# Mutating a nanobody against a RelE/ParE family toxin

A tyrosine stands out on the helical surface of this target, a type II toxin-antitoxin RelE/ParE family toxin from Prevotellaceae. Its ring and the nearby isoleucines form a nonpolar patch among glutamates, arginines and lysines. All structures and outcomes here are computed, with no affinity measurements behind them.

Target: MAEIVVHKLYEEKERQYIIDAYENFGKKTARKWKEELMKIQNFLKKYPEGKPPFLGAPKFSYLLRGANFMRNFKLVYYYDESLDVVHIVDIWDMRQNPKRFSVSKYK

Starting nanobody: QVQLVESGGGLVQPRGSLRLSCAASGFTRYIYRISWYRQAPGKEREMVSTINTNDGSTNYSDSVKGRFTISRDNAKNTVYLHMNSLKPEDTAVYYCNAEDPFSDPWGQGTQVTVSS

Numbering runs sequentially along each chain, without an antibody scheme. The tyrosine is the toxin's Tyr22, which the binder's Tyr32 (CDR1) and Pro101 (CDR3) both touch. Mutations are always in the binder, and each mutant is compared with the baseline, the best design so far.

## Y30W, R33H and N54W

In CDR1, Tyr30 hydrogen-bonds to the toxin's Glu14 and Lys34, while Arg33 forms a salt bridge with its Glu23. Asn54 in CDR2 hydrogen-bonds to target Arg15.

The predicted effect is negative. Trp30 keeps the tyrosine's packing against Glu14, Arg15 and Ile18 but loses the hydrogen bonds, His33 makes no lasting contact, and Trp54 rests on the toxin's Gln16 and Ile19. The added packing probably fails to repay the lost polar interactions.

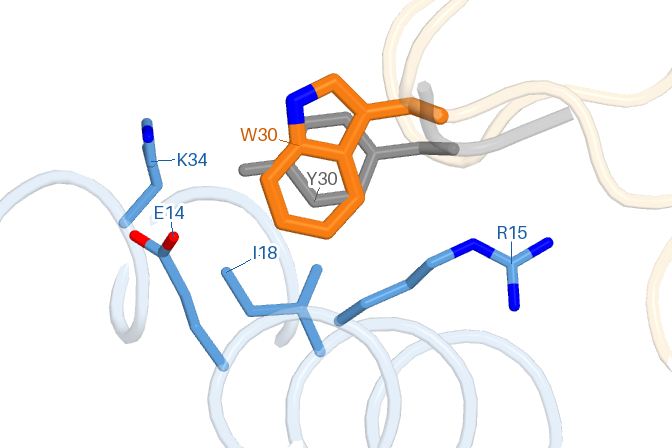
Y30W, with the old side chain in gray, the new one in orange and target Glu14, Arg15, Ile18 and Lys34 in blue. Throughout, dashed lines are the polar contacts of just the one model drawn; the text goes by what most predictions agree on, which may be fewer bonds.

## R33S

This time only Arg33, the partner of target Glu23, changes. The calculation disfavors the mutant. Serine makes no steady contact, and although Tyr32 picks up a hydrogen bond to Glu23, that carboxylate seems to prefer a positive partner.

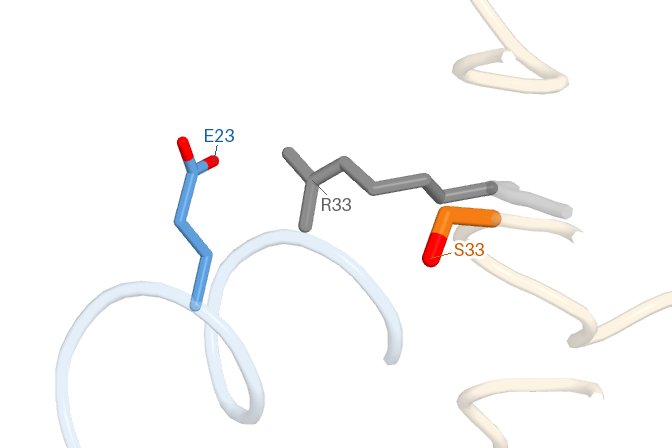
R33S beside target Glu23.

## R29D, R33H and P101W

Arg29 in CDR1 pairs with the toxin's Glu14, hydrogen-bonds to its Glu11 backbone and packs against Glu11 and Arg15. It is replaced together with Arg33, which pairs with Glu23, and Pro101, which lies on Tyr22.

The predicted effect is strongly negative, and no reliable complex emerges. Charge repulsion, lost salt bridges and an oversized ring are all plausible causes.

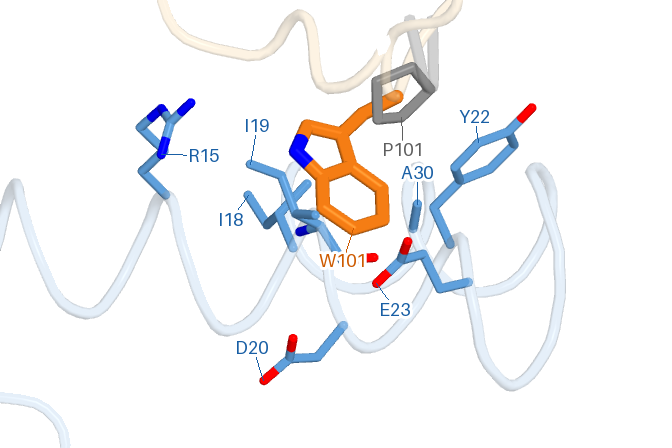
P101W laid onto the earlier design's pose, near target Ile18, Ile19 and Tyr22.

## R29Q, P101V and S103W

Arg29 and Pro101 again give way, along with Ser103 in CDR3, whose backbone hydrogen-bonds to target Lys27.

This combination is disfavored by the calculation. Gln29 retains only a backbone hydrogen bond to target Arg15, Val101 packs against Ile18 and Tyr22, and Trp103 just grazes Lys27. Valine seems able to fit, so losing the arginine's contacts is a reasonable, unproven suspect.

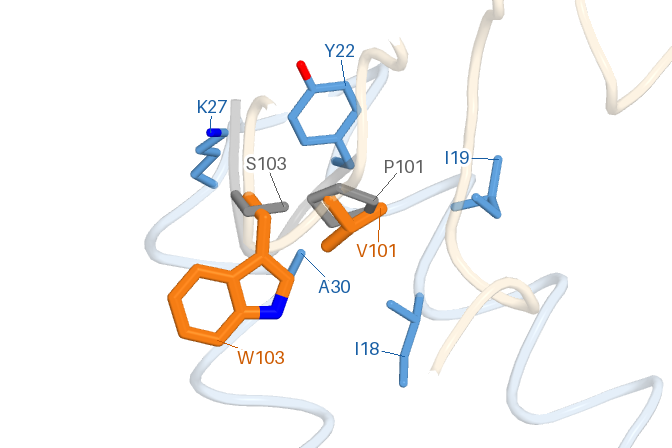
P101V and S103W near target Ile18, Tyr22 and Lys27.

## D100W, P101E and F102Q

In CDR3, Asp100 only brushes the toxin's Lys27, Pro101 covers Tyr22, and Phe102 packs against Ile18, Arg31 and Lys34.

The calculation strongly disfavors the mutant and cannot place it with confidence. Polar replacements at 101 and 102 probably suit the nonpolar patch poorly, though Trp100 may contribute too.

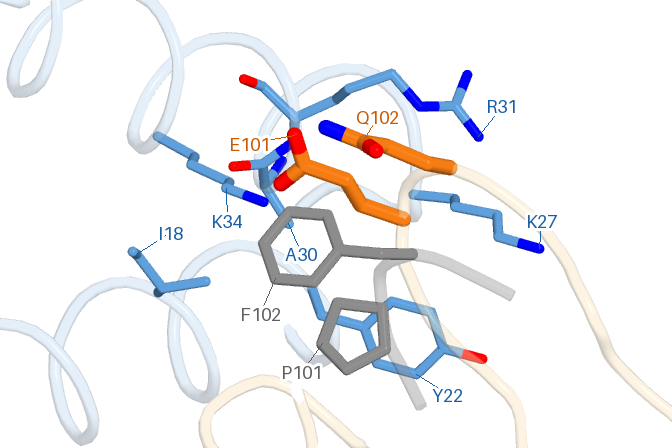
P101E and F102Q near target Ile18, Tyr22, Arg31 and Lys34.

## N52K

Asn52 in CDR2 has no steady contact with the toxin. Lysine here has a positive predicted effect, and N52K enters the baseline.

Lys52 forms a salt bridge with target Glu23, probably because it has both the reach and the charge that asparagine lacks. Nearby, Tyr32 gains a hydrogen bond to Glu23, Glu99 settles against Tyr22 and Pro101 reaches Ala30. Ile31 and Asn54 lose their hydrogen bonds to the toxin's Arg15.

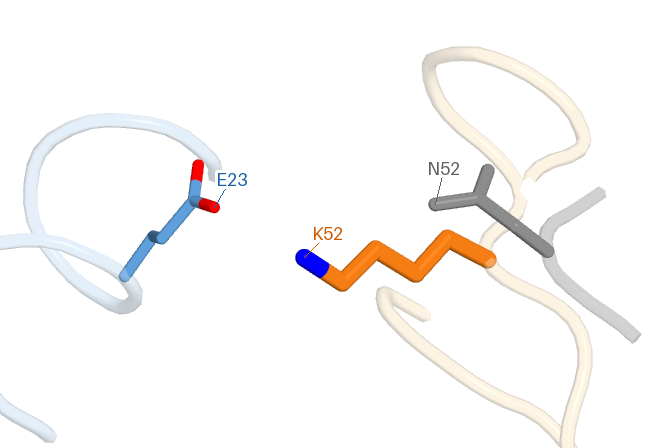
N52K beside target Glu23.

## T53K

The neighboring Thr53 only skims target Arg15. The predicted effect is neutral, so the baseline stays. Lys53 finds no steady partner, which suggests that added charge helps only where it can pair up.

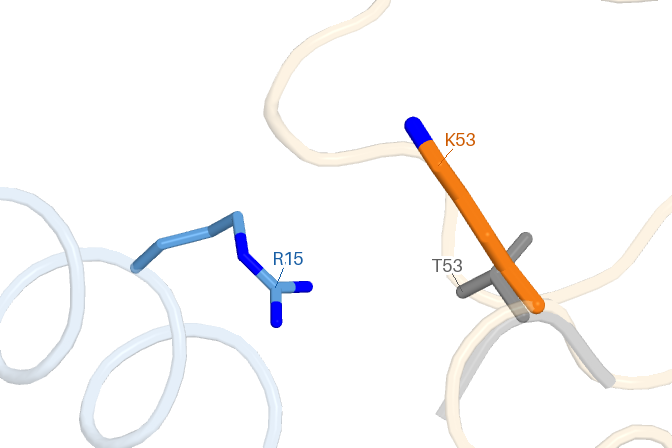
T53K near target Arg15.

## Y30W, I31E and P101Y

Tyr30 bridges the toxin's Glu14 and Lys34, Ile31 lightly touches its Arg15 and Ile19, and Pro101 now lies against Tyr22 and Ala30.

A large negative effect is predicted, with no trustworthy pose. An earlier mutant with Trp30 still docked, so suspicion leans toward the acid at 31 or the large ring at 101.

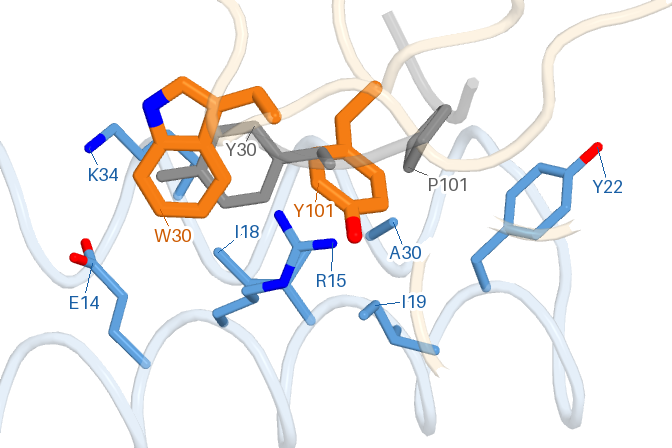
Y30W and P101Y near target Glu14, Ile18, Tyr22 and Lys34.

## Y32F

Tyr32 packs against the toxin's Tyr22 and Glu23 and hydrogen-bonds to the latter. The calculation is essentially indifferent to the swap, and tyrosine stays. Phe32 loses the hydrogen bond but packs against Ile19, Tyr22 and Glu23, so the ring appears to matter more than the hydroxyl.

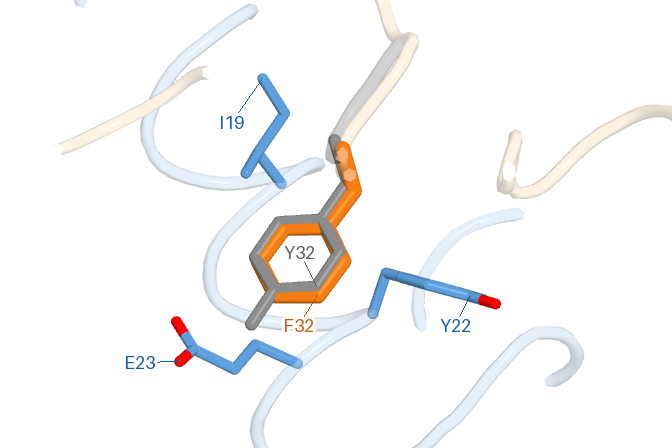
Y32F with target Ile19, Tyr22 and Glu23.

## R29E, K52R and E99T

Arg29 and Lys52 pair with target Glu14 and Glu23, respectively. Glu99 in CDR3 both packs against and hydrogen-bonds to target Tyr22.

Together the mutations are strongly disfavored by the calculation. Arg52 preserves the salt bridge, but Glu29 puts a negative charge close to Glu14, and Thr99 hardly reaches Tyr22. The changes at 29 and 99 are the likelier causes, in unknown proportions.

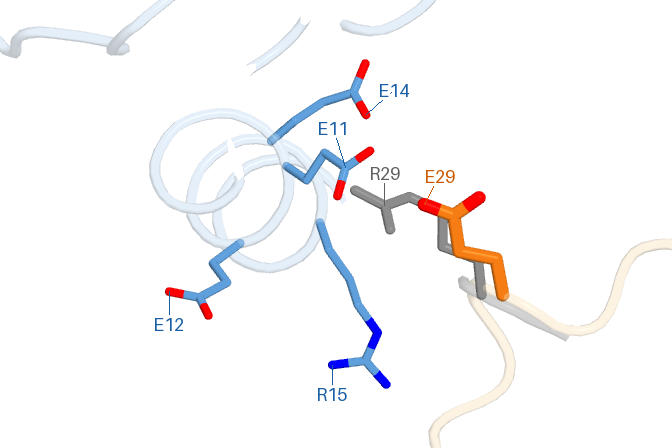
R29E near target Glu11, Glu14 and Arg15.

## Y30L, F102W and D104E

Tyr30 and Phe102 both contact the toxin's Ile18 and Lys34, while Asp104 makes only glancing contact with its Lys27.

The predicted effect is about nil, and none of these mutations is kept. Leu30 packs against Arg15 and Ile18 without the tyrosine's hydrogen bonds. Trp102 keeps Arg31 and Lys34 but leaves Ile18, and Glu104 has no steady contact. Other large hydrophobic residues seem tolerable at 30 and 102, although gains and losses could be cancelling.

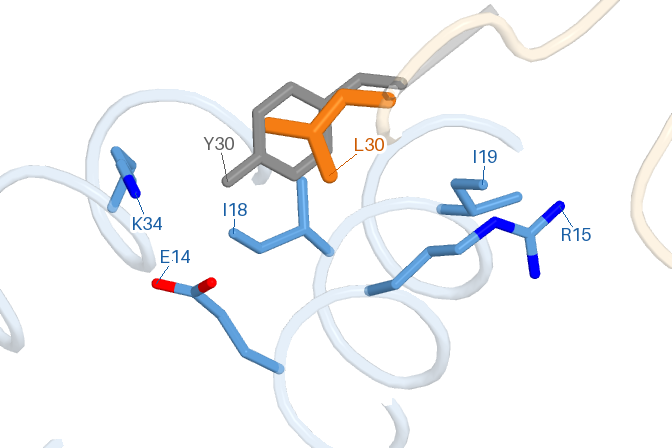
Y30L near target Glu14, Arg15, Ile18 and Lys34.

## Y30R

Tyr30, lying against target Glu14, Arg15 and Ile18, now changes alone. The predicted effect is strongly negative, and the binder has no dependable pose. Arginine could in principle pair with Glu14, but it would probably also bring charge against Ile18 and close to the toxin's Arg15 and Lys34.

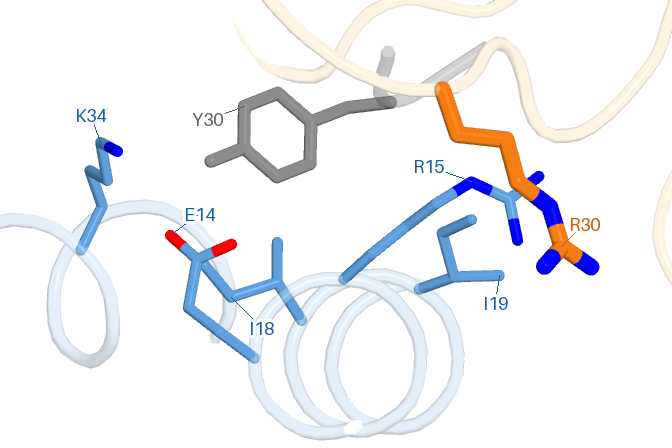
Y30R laid onto the earlier design's pose, near target Glu14, Arg15, Ile18 and Lys34.

## E99I

Glu99 packs against target Tyr22 and hydrogen-bonds to it. The calculation disfavors isoleucine by a wide margin.

Ile99 still packs there, but its side chain cannot hydrogen-bond, and Tyr32 loses its bond to target Glu23. Since Y32F gave up that second bond at little predicted cost, the glutamate's own bond looks more important. This also fits the poor showing of the mutant carrying the shorter Thr99.

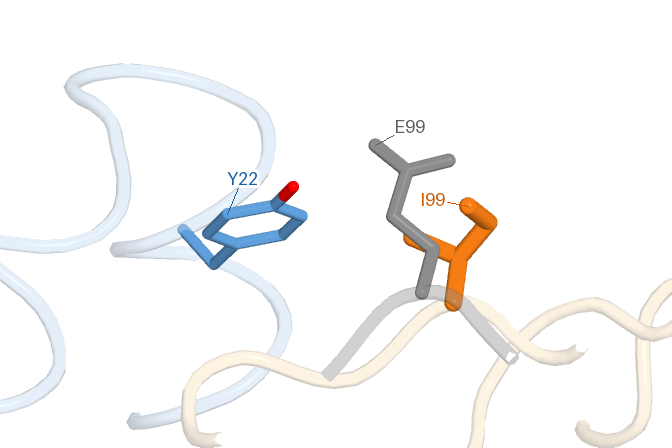
E99I beside target Tyr22.

## I31L, T53I and N54D

All three residues touch the toxin only lightly: Ile31 at Arg15 and Ile19, Thr53 at Arg15, and Asn54 at Glu23.

The mutant is favored by the calculation, and all three mutations join the baseline. Asp54 forms a salt bridge with target Arg15, Leu31 restores the backbone hydrogen bond to that residue, and Ile53 has no steady contact. Better engagement of Arg15 is the likely explanation, but no mutation is tested separately.

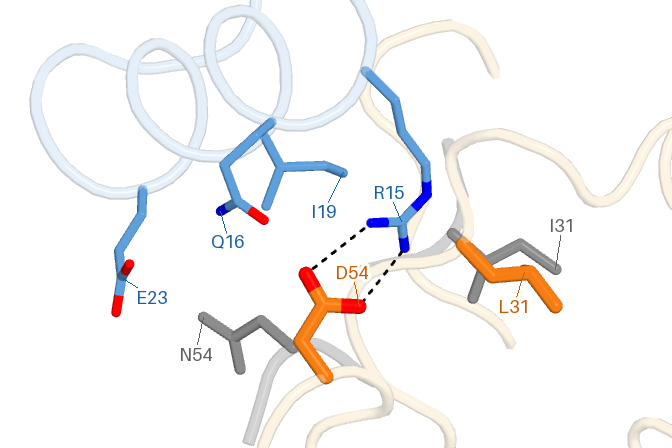
N54D and I31L near target Arg15, Ile19 and Glu23.

## P101R

Pro101 packs against the toxin's Tyr22 and Ala30, and its backbone hydrogen-bonds to Arg31. Arginine has a large negative predicted effect and leaves the pose uncertain.

The spot probably needs something compact and nonpolar. Mutants carrying tryptophan, tyrosine or glutamate here also lack a reliable pose, whereas the one with valine keeps one.

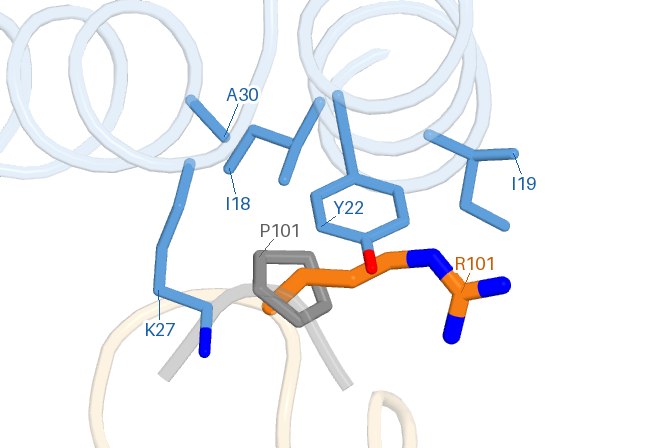
P101R laid among target Ile18, Ile19, Tyr22, Lys27 and Ala30.

## Y30N

Tyr30 still supplies packing around target Ile18 and hydrogen bonds to Glu14 and Lys34. Asparagine is heavily disfavored by the calculation.

Asn30 only brushes the toxin's Arg15, Ile18 and Ile19, and the neighboring Arg29 loses its hold on Glu11. Given that the mutant with leucine holds level, missing hydrophobic bulk is a likelier cause than missing hydrogen bonds.

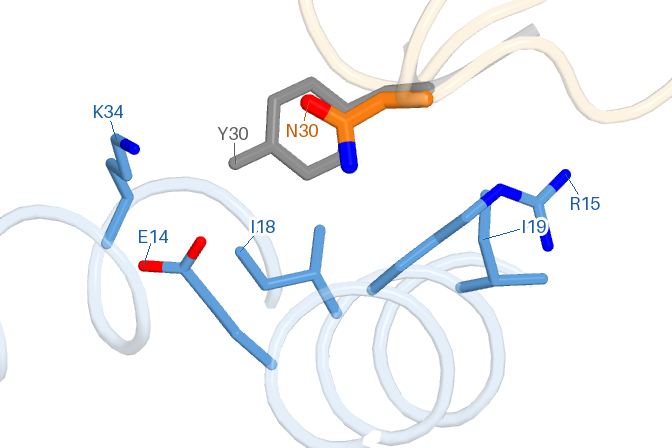
Y30N near target Glu14, Arg15, Ile18 and Lys34.

## What the toxin wants from a binder

The best design carries I31L, N52K, T53I and N54D. The calculation strongly favors it over the start and models its interface with confidence.

Final nanobody: QVQLVESGGGLVQPRGSLRLSCAASGFTRYLYRISWYRQAPGKEREMVSTIKIDDGSTNYSDSVKGRFTISRDNAKNTVYLHMNSLKPEDTAVYYCNAEDPFSDPWGQGTQVTVSS

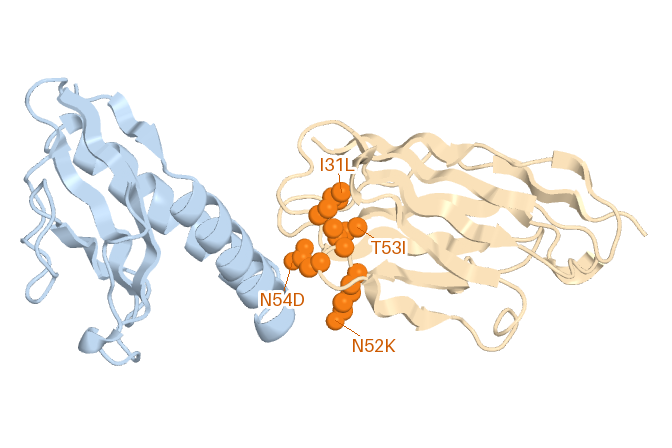
The final complex, with the target in pale blue, the binder in pale orange and side chains that differ from the start as orange spheres.

The predictions favor nonpolar cover for the toxin's Ile18, Ile19 and Tyr22. On the binder, that means a large hydrophobic residue at 30, aromatic rings at 32 and 102, and compact proline at 101. Glu99 adds a hydrogen bond to Tyr22 that packing alone does not appear to replace.

Around that patch, they favor matched charges: binder Arg29 for target Glu14, Lys52 for Glu23, and Asp54 for Arg15. Arg33 also looks worth keeping, though it is changed only before Lys52 takes over the contact with Glu23. Position 53 seems permissive.

The changes to avoid, by these calculations, are charged or small polar residues at 30, bulky or charged ones at 101, and loss of the hydrogen bond at 99. An acid at 29 also looks unwise, although it appears only alongside other mutations.